# Reading a minibinder's interface with lumazine synthase

Target, 6,7-dimethyl-8-ribityllumazine synthase from Pseudomonadota: MPSLRVAFIKANWHADIVSQAESGFRQELDSQQVEYTVDSWDVPGAFEMPLLAQRLAKSGSYDAIVCAALVVDGGIYRHDFVAQAVVSGLMQAQLATEVPMFSSL

Starting design, a 92-residue minibinder: SYRRFLNRLIKIVSKGLYRGAINILRRLRRKYRRRGDYEKVEIAEELLELAEEYYDILDGYDDDEDIDEFFEKYDADEIQQDIQQAILRLQQ

Folding the sequences together gives this model.
């Protein structure tokens, strides 16, 4: 398998949880003995993820986009509505760019 | 072939996501054990069992196998999302 190029996009809401998710992701890739690069990208919140994901995918620099967004119930919107909007946006960006996209947290 | 590449990519990335969830859940279980919050300990243990089960199922697929069955038969996309949301609620 050729070297895997990953963009890991993080929402900066609960940074300690999101960094732990990225850490586990890197741990798994290390254990599989694959050559990889992971570039970390920060966004203010989950709503900004689909746009950045699409732009990074269009850059041609990545084989996969992983999005770790922290979505909690307690603000203006329920967490399931926001999470579904992000997933739907990522599905659209994936279809538009043909770069696989994955939702974490 | 592109199909083989895609199947392996999805397997690798998905295992990484479960690894992240497992690590977070183990830390939360330890945190709530120290606090004596045994309701949250039980929730974390149930989620760990689920996440470890799905990691093991996914790990059982060969690199060249079609992974679509995992996502369809086990409703894996929904389960992964449910685990992630439960983690966030436990952290509160």

The site combines a target helix, which carries Ile17, Gly24, Phe25, Glu28 and Gln32, with a mostly nonpolar surface around Leu70, Pro100 and Phe102. The binder's first helix lies across much of it, while its fourth helix reaches target Ile17 and Leu70.

All structures and binding outcomes here are computed, not measured. Each mutant is made by changing binder residues in the best design so far.

## The first helix, facing target Glu28 and Phe102

How would you characterise the impact of Arg19Pro on the bound state?

Result: The bound state is predicted to be destabilised. Binder Arg19 rests against target Gly24 and Gln27 and forms a salt bridge with Glu28, whereas proline only grazes Glu28, and the pose shifts. Proline also lacks the backbone NH that a helix uses for hydrogen bonding, so helix strain may add to the cost of the lost charge pair.

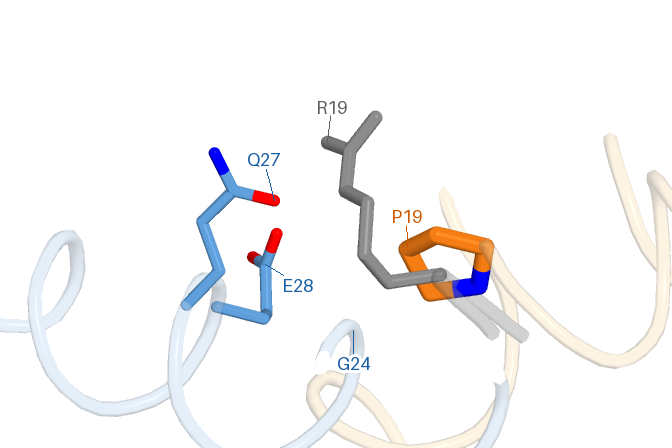
Arg19Pro beside target Gly24, Gln27 and Glu28, with the old side chain gray, the new one orange and target residues blue. In every panel, a dashed line is a polar contact in that particular model; the description keeps to bonds found in a majority of the models.

Your budget covers only mutants predicted to improve binding. Does Lys15Asn with Gly16Leu qualify?

Result: It doesn't; predicted binding falls sharply. Beforehand, binder Lys15 pairs with target Glu28, and binder Gly16 sits close to target Gly24 and Phe25. The mutant cannot be placed reliably, so its contacts are unknown. Losing the charge and crowding the target helix are both plausible causes.

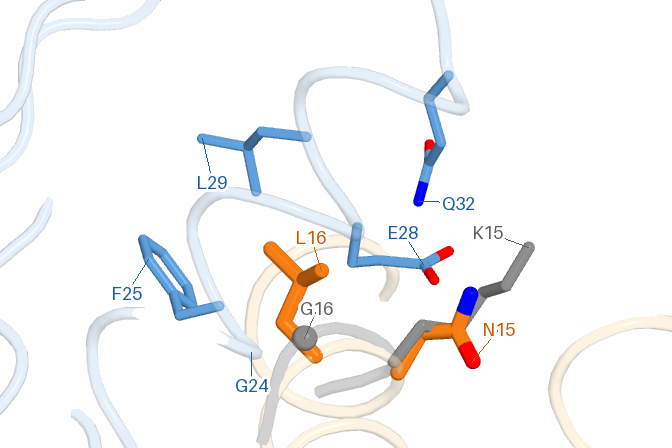
Lys15Asn and Gly16Leu laid onto the earlier pose, near target Gly24, Phe25 and Glu28.

Does the Ile10Lys mutant lose predicted affinity for the target?

Result: No, it gains predicted affinity and becomes the best design so far. Lysine's long hydrocarbon stem lies against target Phe102, as isoleucine does. The pose shifts: binder Leu9 trades several neighbours for target Phe102, and binder Ile12 meets target Phe25. The benefit may come from this reseating.

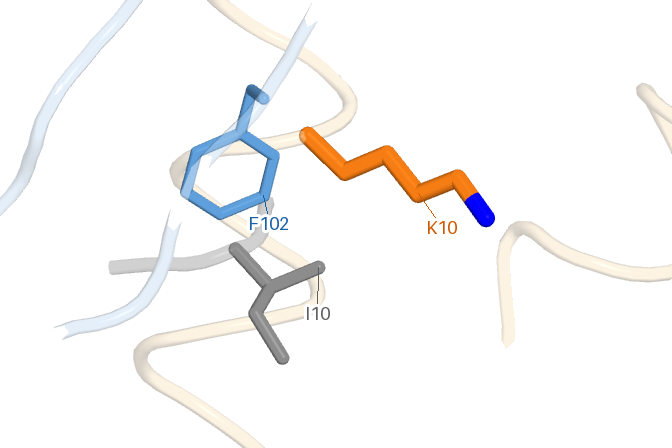
Ile10Lys beside target Phe102.

What does Lys10Met do to the bound state?

Result: The modelled complex is destabilised, so binder Lys10 stays. Both side chains touch target Phe102, and the contacts do not explain the difference. With isoleucine and methionine both behind lysine, this position may prefer a charged tip.

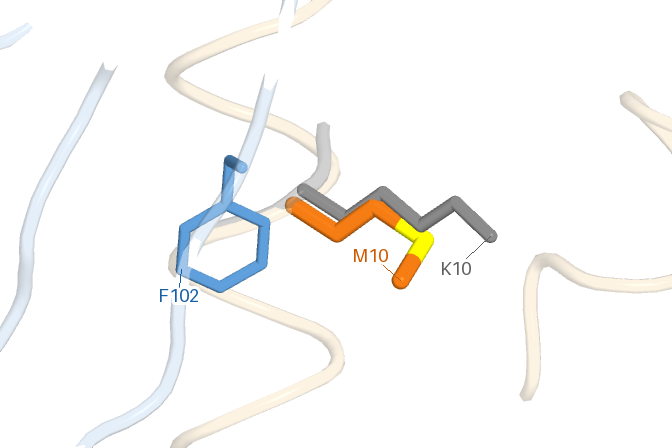
Lys10Met beside target Phe102.

## Around target Ile17 and along its helix

Does Ile87Tyr earn a place in a budget reserved for better predicted binding?

Result: It doesn't; predicted binding goes down. On the binder's fourth helix, tyrosine keeps isoleucine's contact with target Ile17 and adds Leu70. Yet binder Ile12 loses target Phe25 and Glu28, suggesting that the larger ring is accommodated at the expense of packing elsewhere.

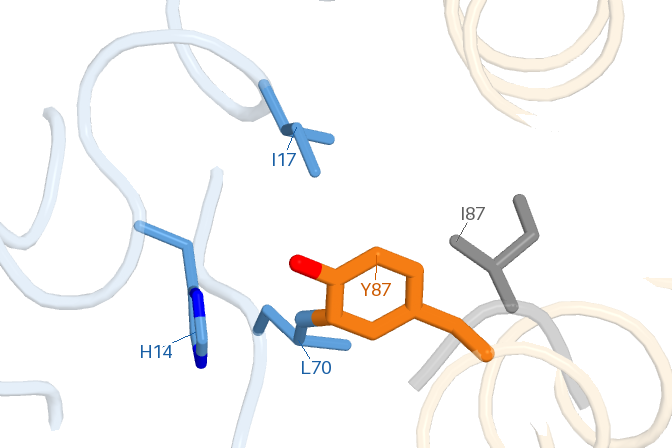
Ile87Tyr near target His14, Ile17 and Leu70, with the old binder laid onto the new pose.

Is the mutant with Arg19Gln and Gly20Gln expected to lose affinity?

Result: Yes, much of the predicted affinity is lost. Binder Gln19 still touches target Gln27 but gives up Gly24 and the Glu28 salt bridge. At binder position 20, where glycine makes little contact, glutamine meets target Gln20 and Ala21 and hydrogen-bonds to the Ile17 backbone. New contacts do not guarantee a better fit, though either change could be responsible.

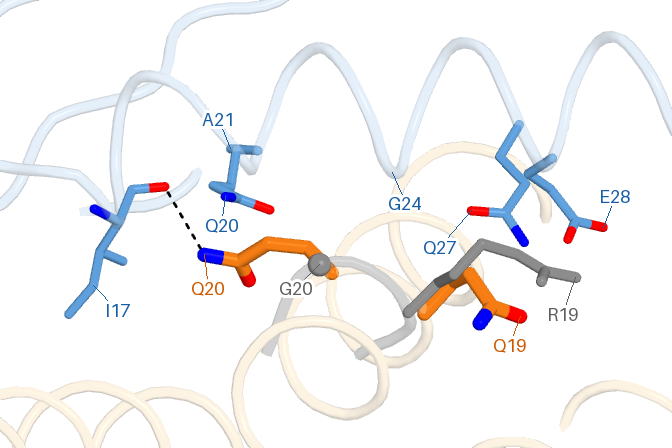
Arg19Gln and Gly20Gln facing target Ile17, Gln20, Gln27 and Glu28.

How do Leu6Met, Ile12Thr and Gln91Tyr together affect the bound state?

Result: Its predicted stability is essentially unaltered, and the changes are not kept. Binder Met6 reaches target Phe102 as well as Pro100. Binder Thr12 retains isoleucine's neighbours and adds a hydrogen bond to target Gln32, while binder Tyr91 keeps the bond to target Asp16 and leans on His14 and Ile17. Gains and costs may cancel, or all may be small.

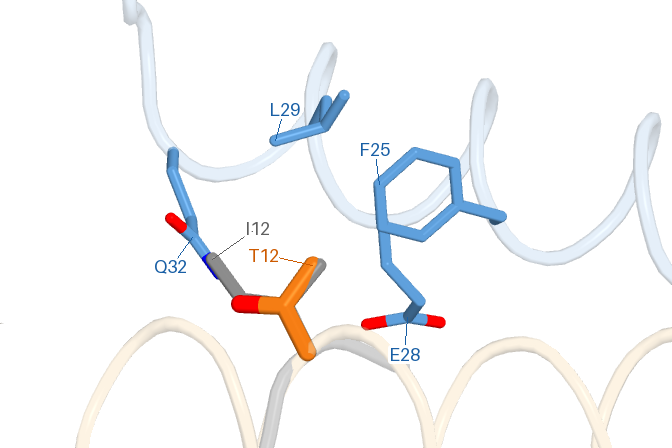
Ile12Thr among target Phe25, Glu28, Leu29 and Gln32.

If only predicted improvements are funded, does Gly16Ser with Leu17Tyr qualify?

Result: It doesn't; computed binding is about flat. Binder Ser16 settles against target Gly24 and Phe25, which glycine only skims. Binder Tyr17 loses leucine's contacts with target Ala21 and Ser104. A small side chain seems tolerable at binder position 16, at least in this pairing.

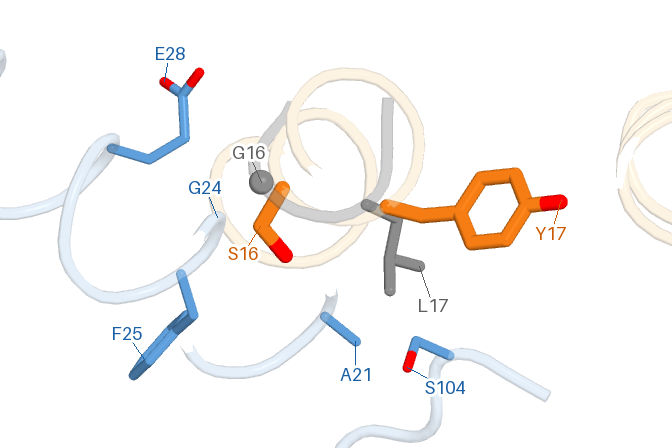
Gly16Ser and Leu17Tyr near target Ala21, Gly24, Phe25 and Ser104.

Does combining Lys10Phe with Gly16Asp cost predicted affinity?

Result: Yes, the predicted loss is large. No trustworthy pose emerges to show whether phenylalanine keeps lysine's contact with target Phe102. Aspartate would put a negative charge in glycine's tight space near target Glu28, a plausible penalty, but removing the lysine may also contribute.

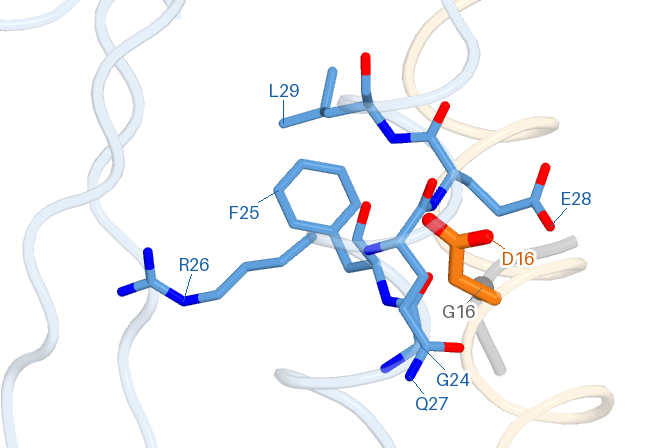
Gly16Asp laid onto the earlier pose, beside target Gly24, Phe25 and Glu28.

## From target Pro100 across to Gly24 and Gln32

How would you describe the effect of Leu6Val and Lys10Arg on the bound state?

Result: The bound state is predicted to be stabilised, and this mutant becomes the best design so far. Binder Val6 touches target Phe102 in addition to leucine's partner, Pro100. Binder Arg10 preserves lysine's positive charge and contact with target Phe102, while binder Tyr2 and Phe5 gain target Pro100. This patch may fit more snugly, but neither change can be credited alone.

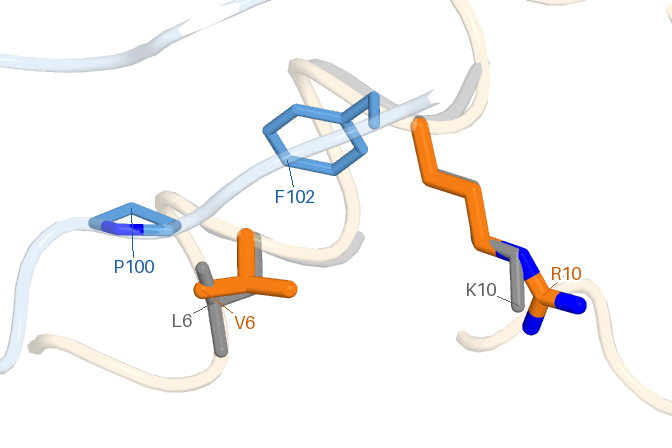
Leu6Val and Lys10Arg beside target Pro100 and Phe102.

You can afford only gains in predicted binding. Does Arg19Tyr with Gly20Thr make the cut?

Result: It doesn't; predicted binding drops steeply. Binder Tyr19 retains target Gln27 but cannot replace arginine's salt bridge to Glu28. Binder Thr20 adds a hydrogen bond to the backbone of target Gln20, while binder Asn23 loses its bond to target Gln27. Lost charge and added bulk again come together, so their effects cannot be separated.

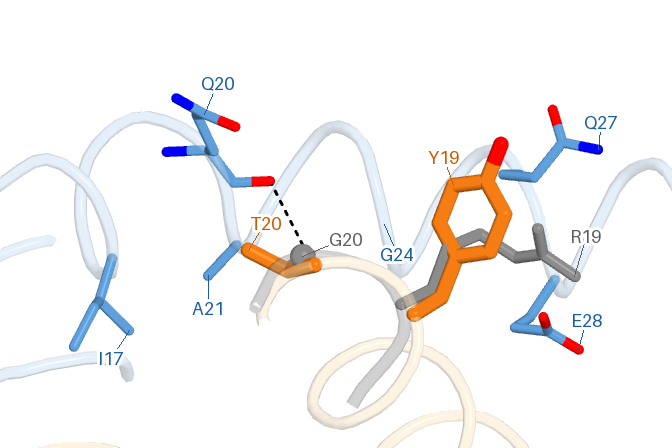
Arg19Tyr and Gly20Thr facing target Gln20, Gly24, Gln27 and Glu28.

Does the mutant carrying Gly16Thr, Ile24Val and Gln84Phe lose modelled affinity?

Result: Yes, modelled affinity is greatly reduced. Binder Thr16 presses against target Ala21, Gly24 and Phe25, where glycine hardly reaches. The shorter binder Val24 lets go of target Ile17 and Gln20, while binder Phe84 engages target Ile17 and Leu70 more than glutamine does. Threonine's branch may wedge the helices apart, although it is not tested alone.

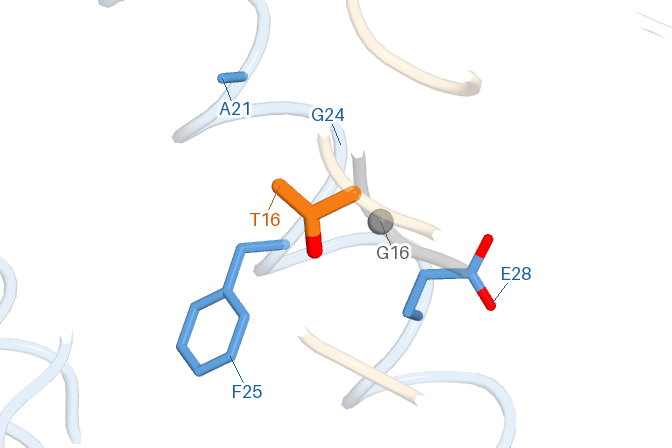
Gly16Thr beside target Ala21, Gly24, Phe25 and Glu28.

What happens to the bound state with Arg8Ser, Ile12Arg and Asp63Tyr?

Result: It is strongly destabilised in the prediction. Binder Ser8 loses arginine's hydrogen bond to target Gln32. Binder Arg12 bonds to that residue but gives up isoleucine's packing with target Phe25 and Glu28. Tyr63, in a binder loop, finds no lasting partner. Swapping a nonpolar contact for a charged group is one likely cost.

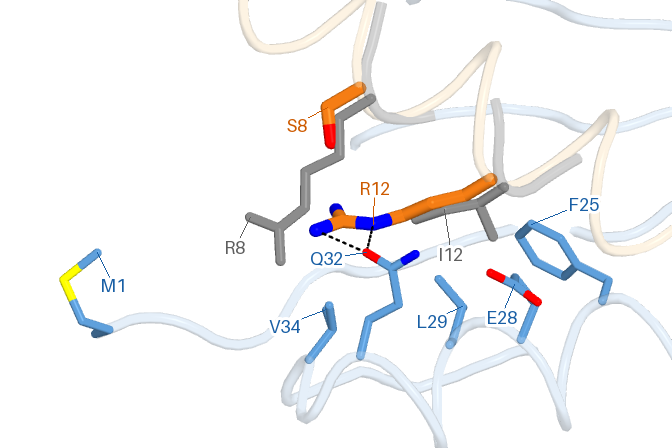
Ile12Arg and Arg8Ser near target Phe25, Glu28, Leu29 and Gln32.

## The polar rim and the fourth helix

Does the combination of Arg8Gln, Arg19Met and Arg27Glu merit funds set aside for better predicted binding?

Result: It doesn't; binding is expected to go down. Binder Met19 preserves arginine's packing with target Gly24 and Gln27 but lacks the Glu28 salt bridge. Binder Gln8 loses the bond to target Gln32, and binder position 27 stays marginal. The result fits a role for charge at position 19 without isolating it.

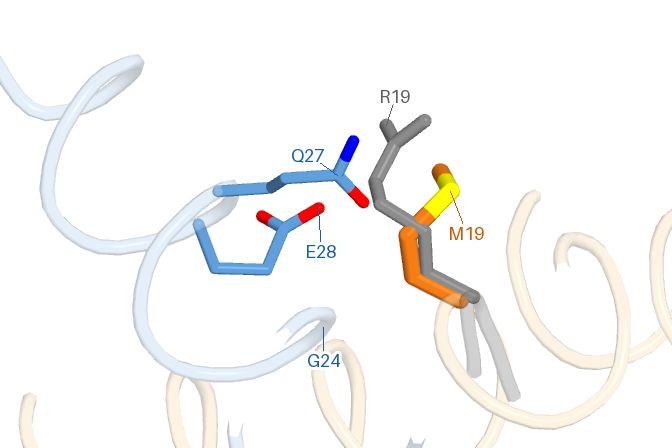
Arg19Met beside target Gly24, Gln27 and Glu28.

Is predicted affinity lost with Arg8Leu, Tyr55Lys and Gln84Tyr?

Result: No, predicted affinity is roughly preserved, and the best design so far stands. Binder Leu8 drops the hydrogen bond to target Gln32. On the binder's second helix, Lys55 replaces tyrosine's hydrogen bond to target Glu28 with a salt bridge, and binder Tyr84 gains packing with target Ile17 and Leu105. The lost bond appears either dispensable or compensated.

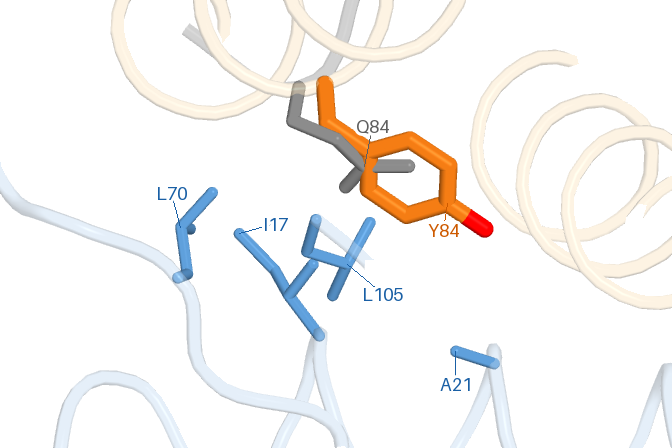
Gln84Tyr near target Ile17, Leu70 and Leu105.

How does the bound state respond to Phe5Leu with Gln84Asn?

Result: Its computed stability is about the same, so neither change is carried forward. Binder Phe5 covers target Leu4, Asp63 and Pro100, whereas leucine merely brushes Leu4. Binder Asn84 makes firmer contact with target Ile17 than glutamine does, which may offset that loss.

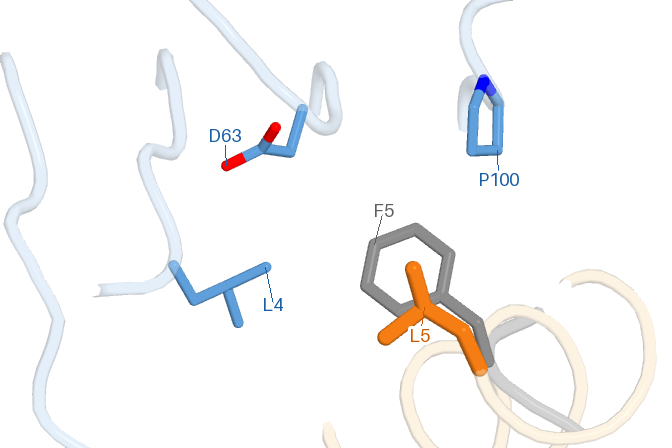
Phe5Leu beside target Leu4, Asp63 and Pro100.

With money only for predicted improvements, does Gln91Val qualify?

Result: It doesn't; modelled binding goes down. Near the binder's end, valine makes closer contact with target Ile17, but binder Phe5 loses target Asp63 and binder Gln81 loses its hydrogen bond to the target Ser104 backbone. That bond also disappears in mutants that fare no worse, so the contacts give no clear explanation.

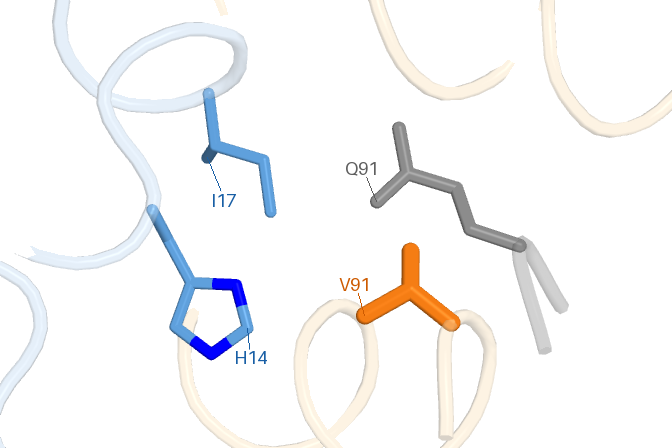
Gln91Val near target His14 and Ile17.

Does the mutant with Ile12Leu, Lys15Leu and Gly20His give up predicted affinity?

Result: Yes, predicted affinity falls a long way. Binder Leu12 loses target Phe25 and Glu28, and binder Leu15 touches target Glu28 without lysine's salt bridge. Binder His20 fills glycine's space, hydrogen-bonding to the target backbone at Ile17, Gln20 and Ala21. Lost packing, lost charge and crowding could each contribute.

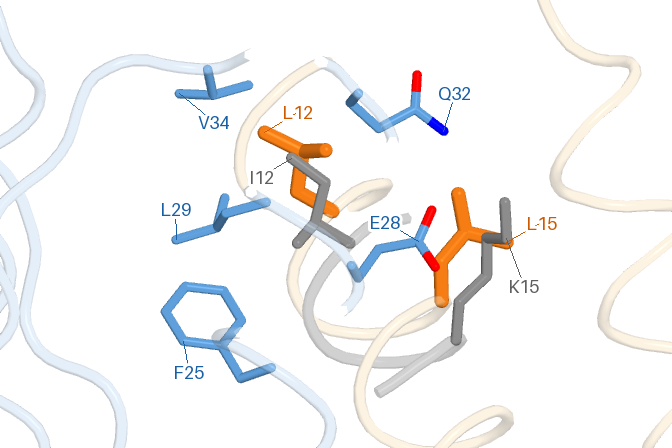
Ile12Leu and Lys15Leu near target Phe25, Glu28, Leu29 and Gln32.

How would you characterise the impact of Tyr2Met, Gln80Tyr and Gln84Val on the bound state?

Result: The modelled bound state is stabilised, and all three changes are kept. Binder Met2 has less contact with target Pro100 than tyrosine does. Binder Tyr80 skims target Ile17, Ala21 and Ser104, where glutamine has no steady partner, and binder Val84 closes in on target Ile17. A more nonpolar face on the fourth helix may help, but the credit belongs to the set.

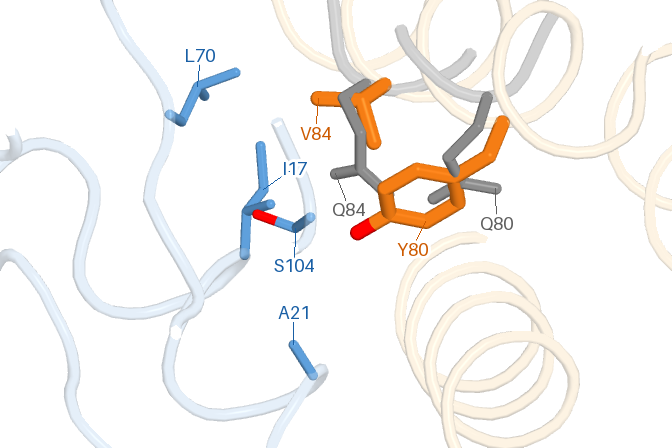
Gln84Val and Gln80Tyr near target Ile17, Ala21, Leu70 and Ser104.

## The whole interface

The best design overall carries Tyr2Met, Leu6Val, Ile10Arg, Gln80Tyr and Gln84Val. It is predicted to bind far better than the start, and its interface is modelled with confidence.

Final sequence: SMRRFVNRLRKIVSKGLYRGAINILRRLRRKYRRRGDYEKVEIAEELLELAEEYYDILDGYDDDEDIDEFFEKYDADEIYQDIVQAILRLQQ

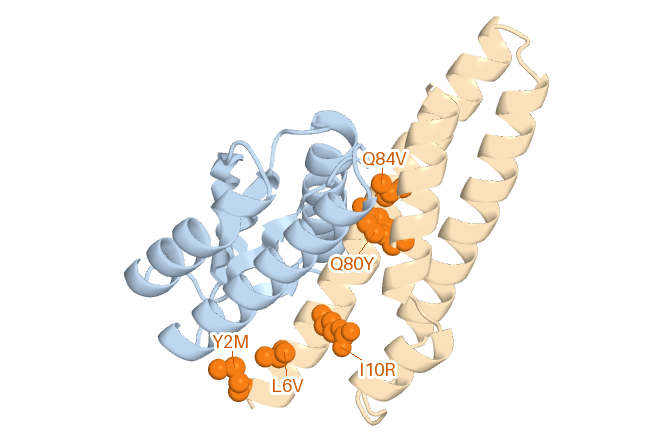
The final complex, with the target pale blue, the binder pale orange and side chains that differ from the start as orange spheres.

The predictions favor a binder whose first helix lays nonpolar side chains at positions 5, 6, 9, 12 and 13 over target Leu4, Phe25, Pro100 and Phe102. Binder position 12 seems to need a shape that reaches target Phe25, as isoleucine and threonine do. At binder position 10, a long, positively charged side chain is favored over a nonpolar one.

Around target Glu28, the favored design keeps binder Lys15 and Arg19 for salt bridges and Tyr55 for a hydrogen bond. On the binder's fourth helix, aliphatic Val84, Ile87 and Leu88 cover target Ile17, helped by Ile24 from the binder's first helix.

The predictions argue against proline at binder position 19, tyrosine at 87 and valine at 91. With less certainty, because those changes come in groups, they also discourage removing the positive charges facing target Glu28 or adding bulk where the helices meet. They favor glycine at binder position 20 and nothing larger than serine at 16.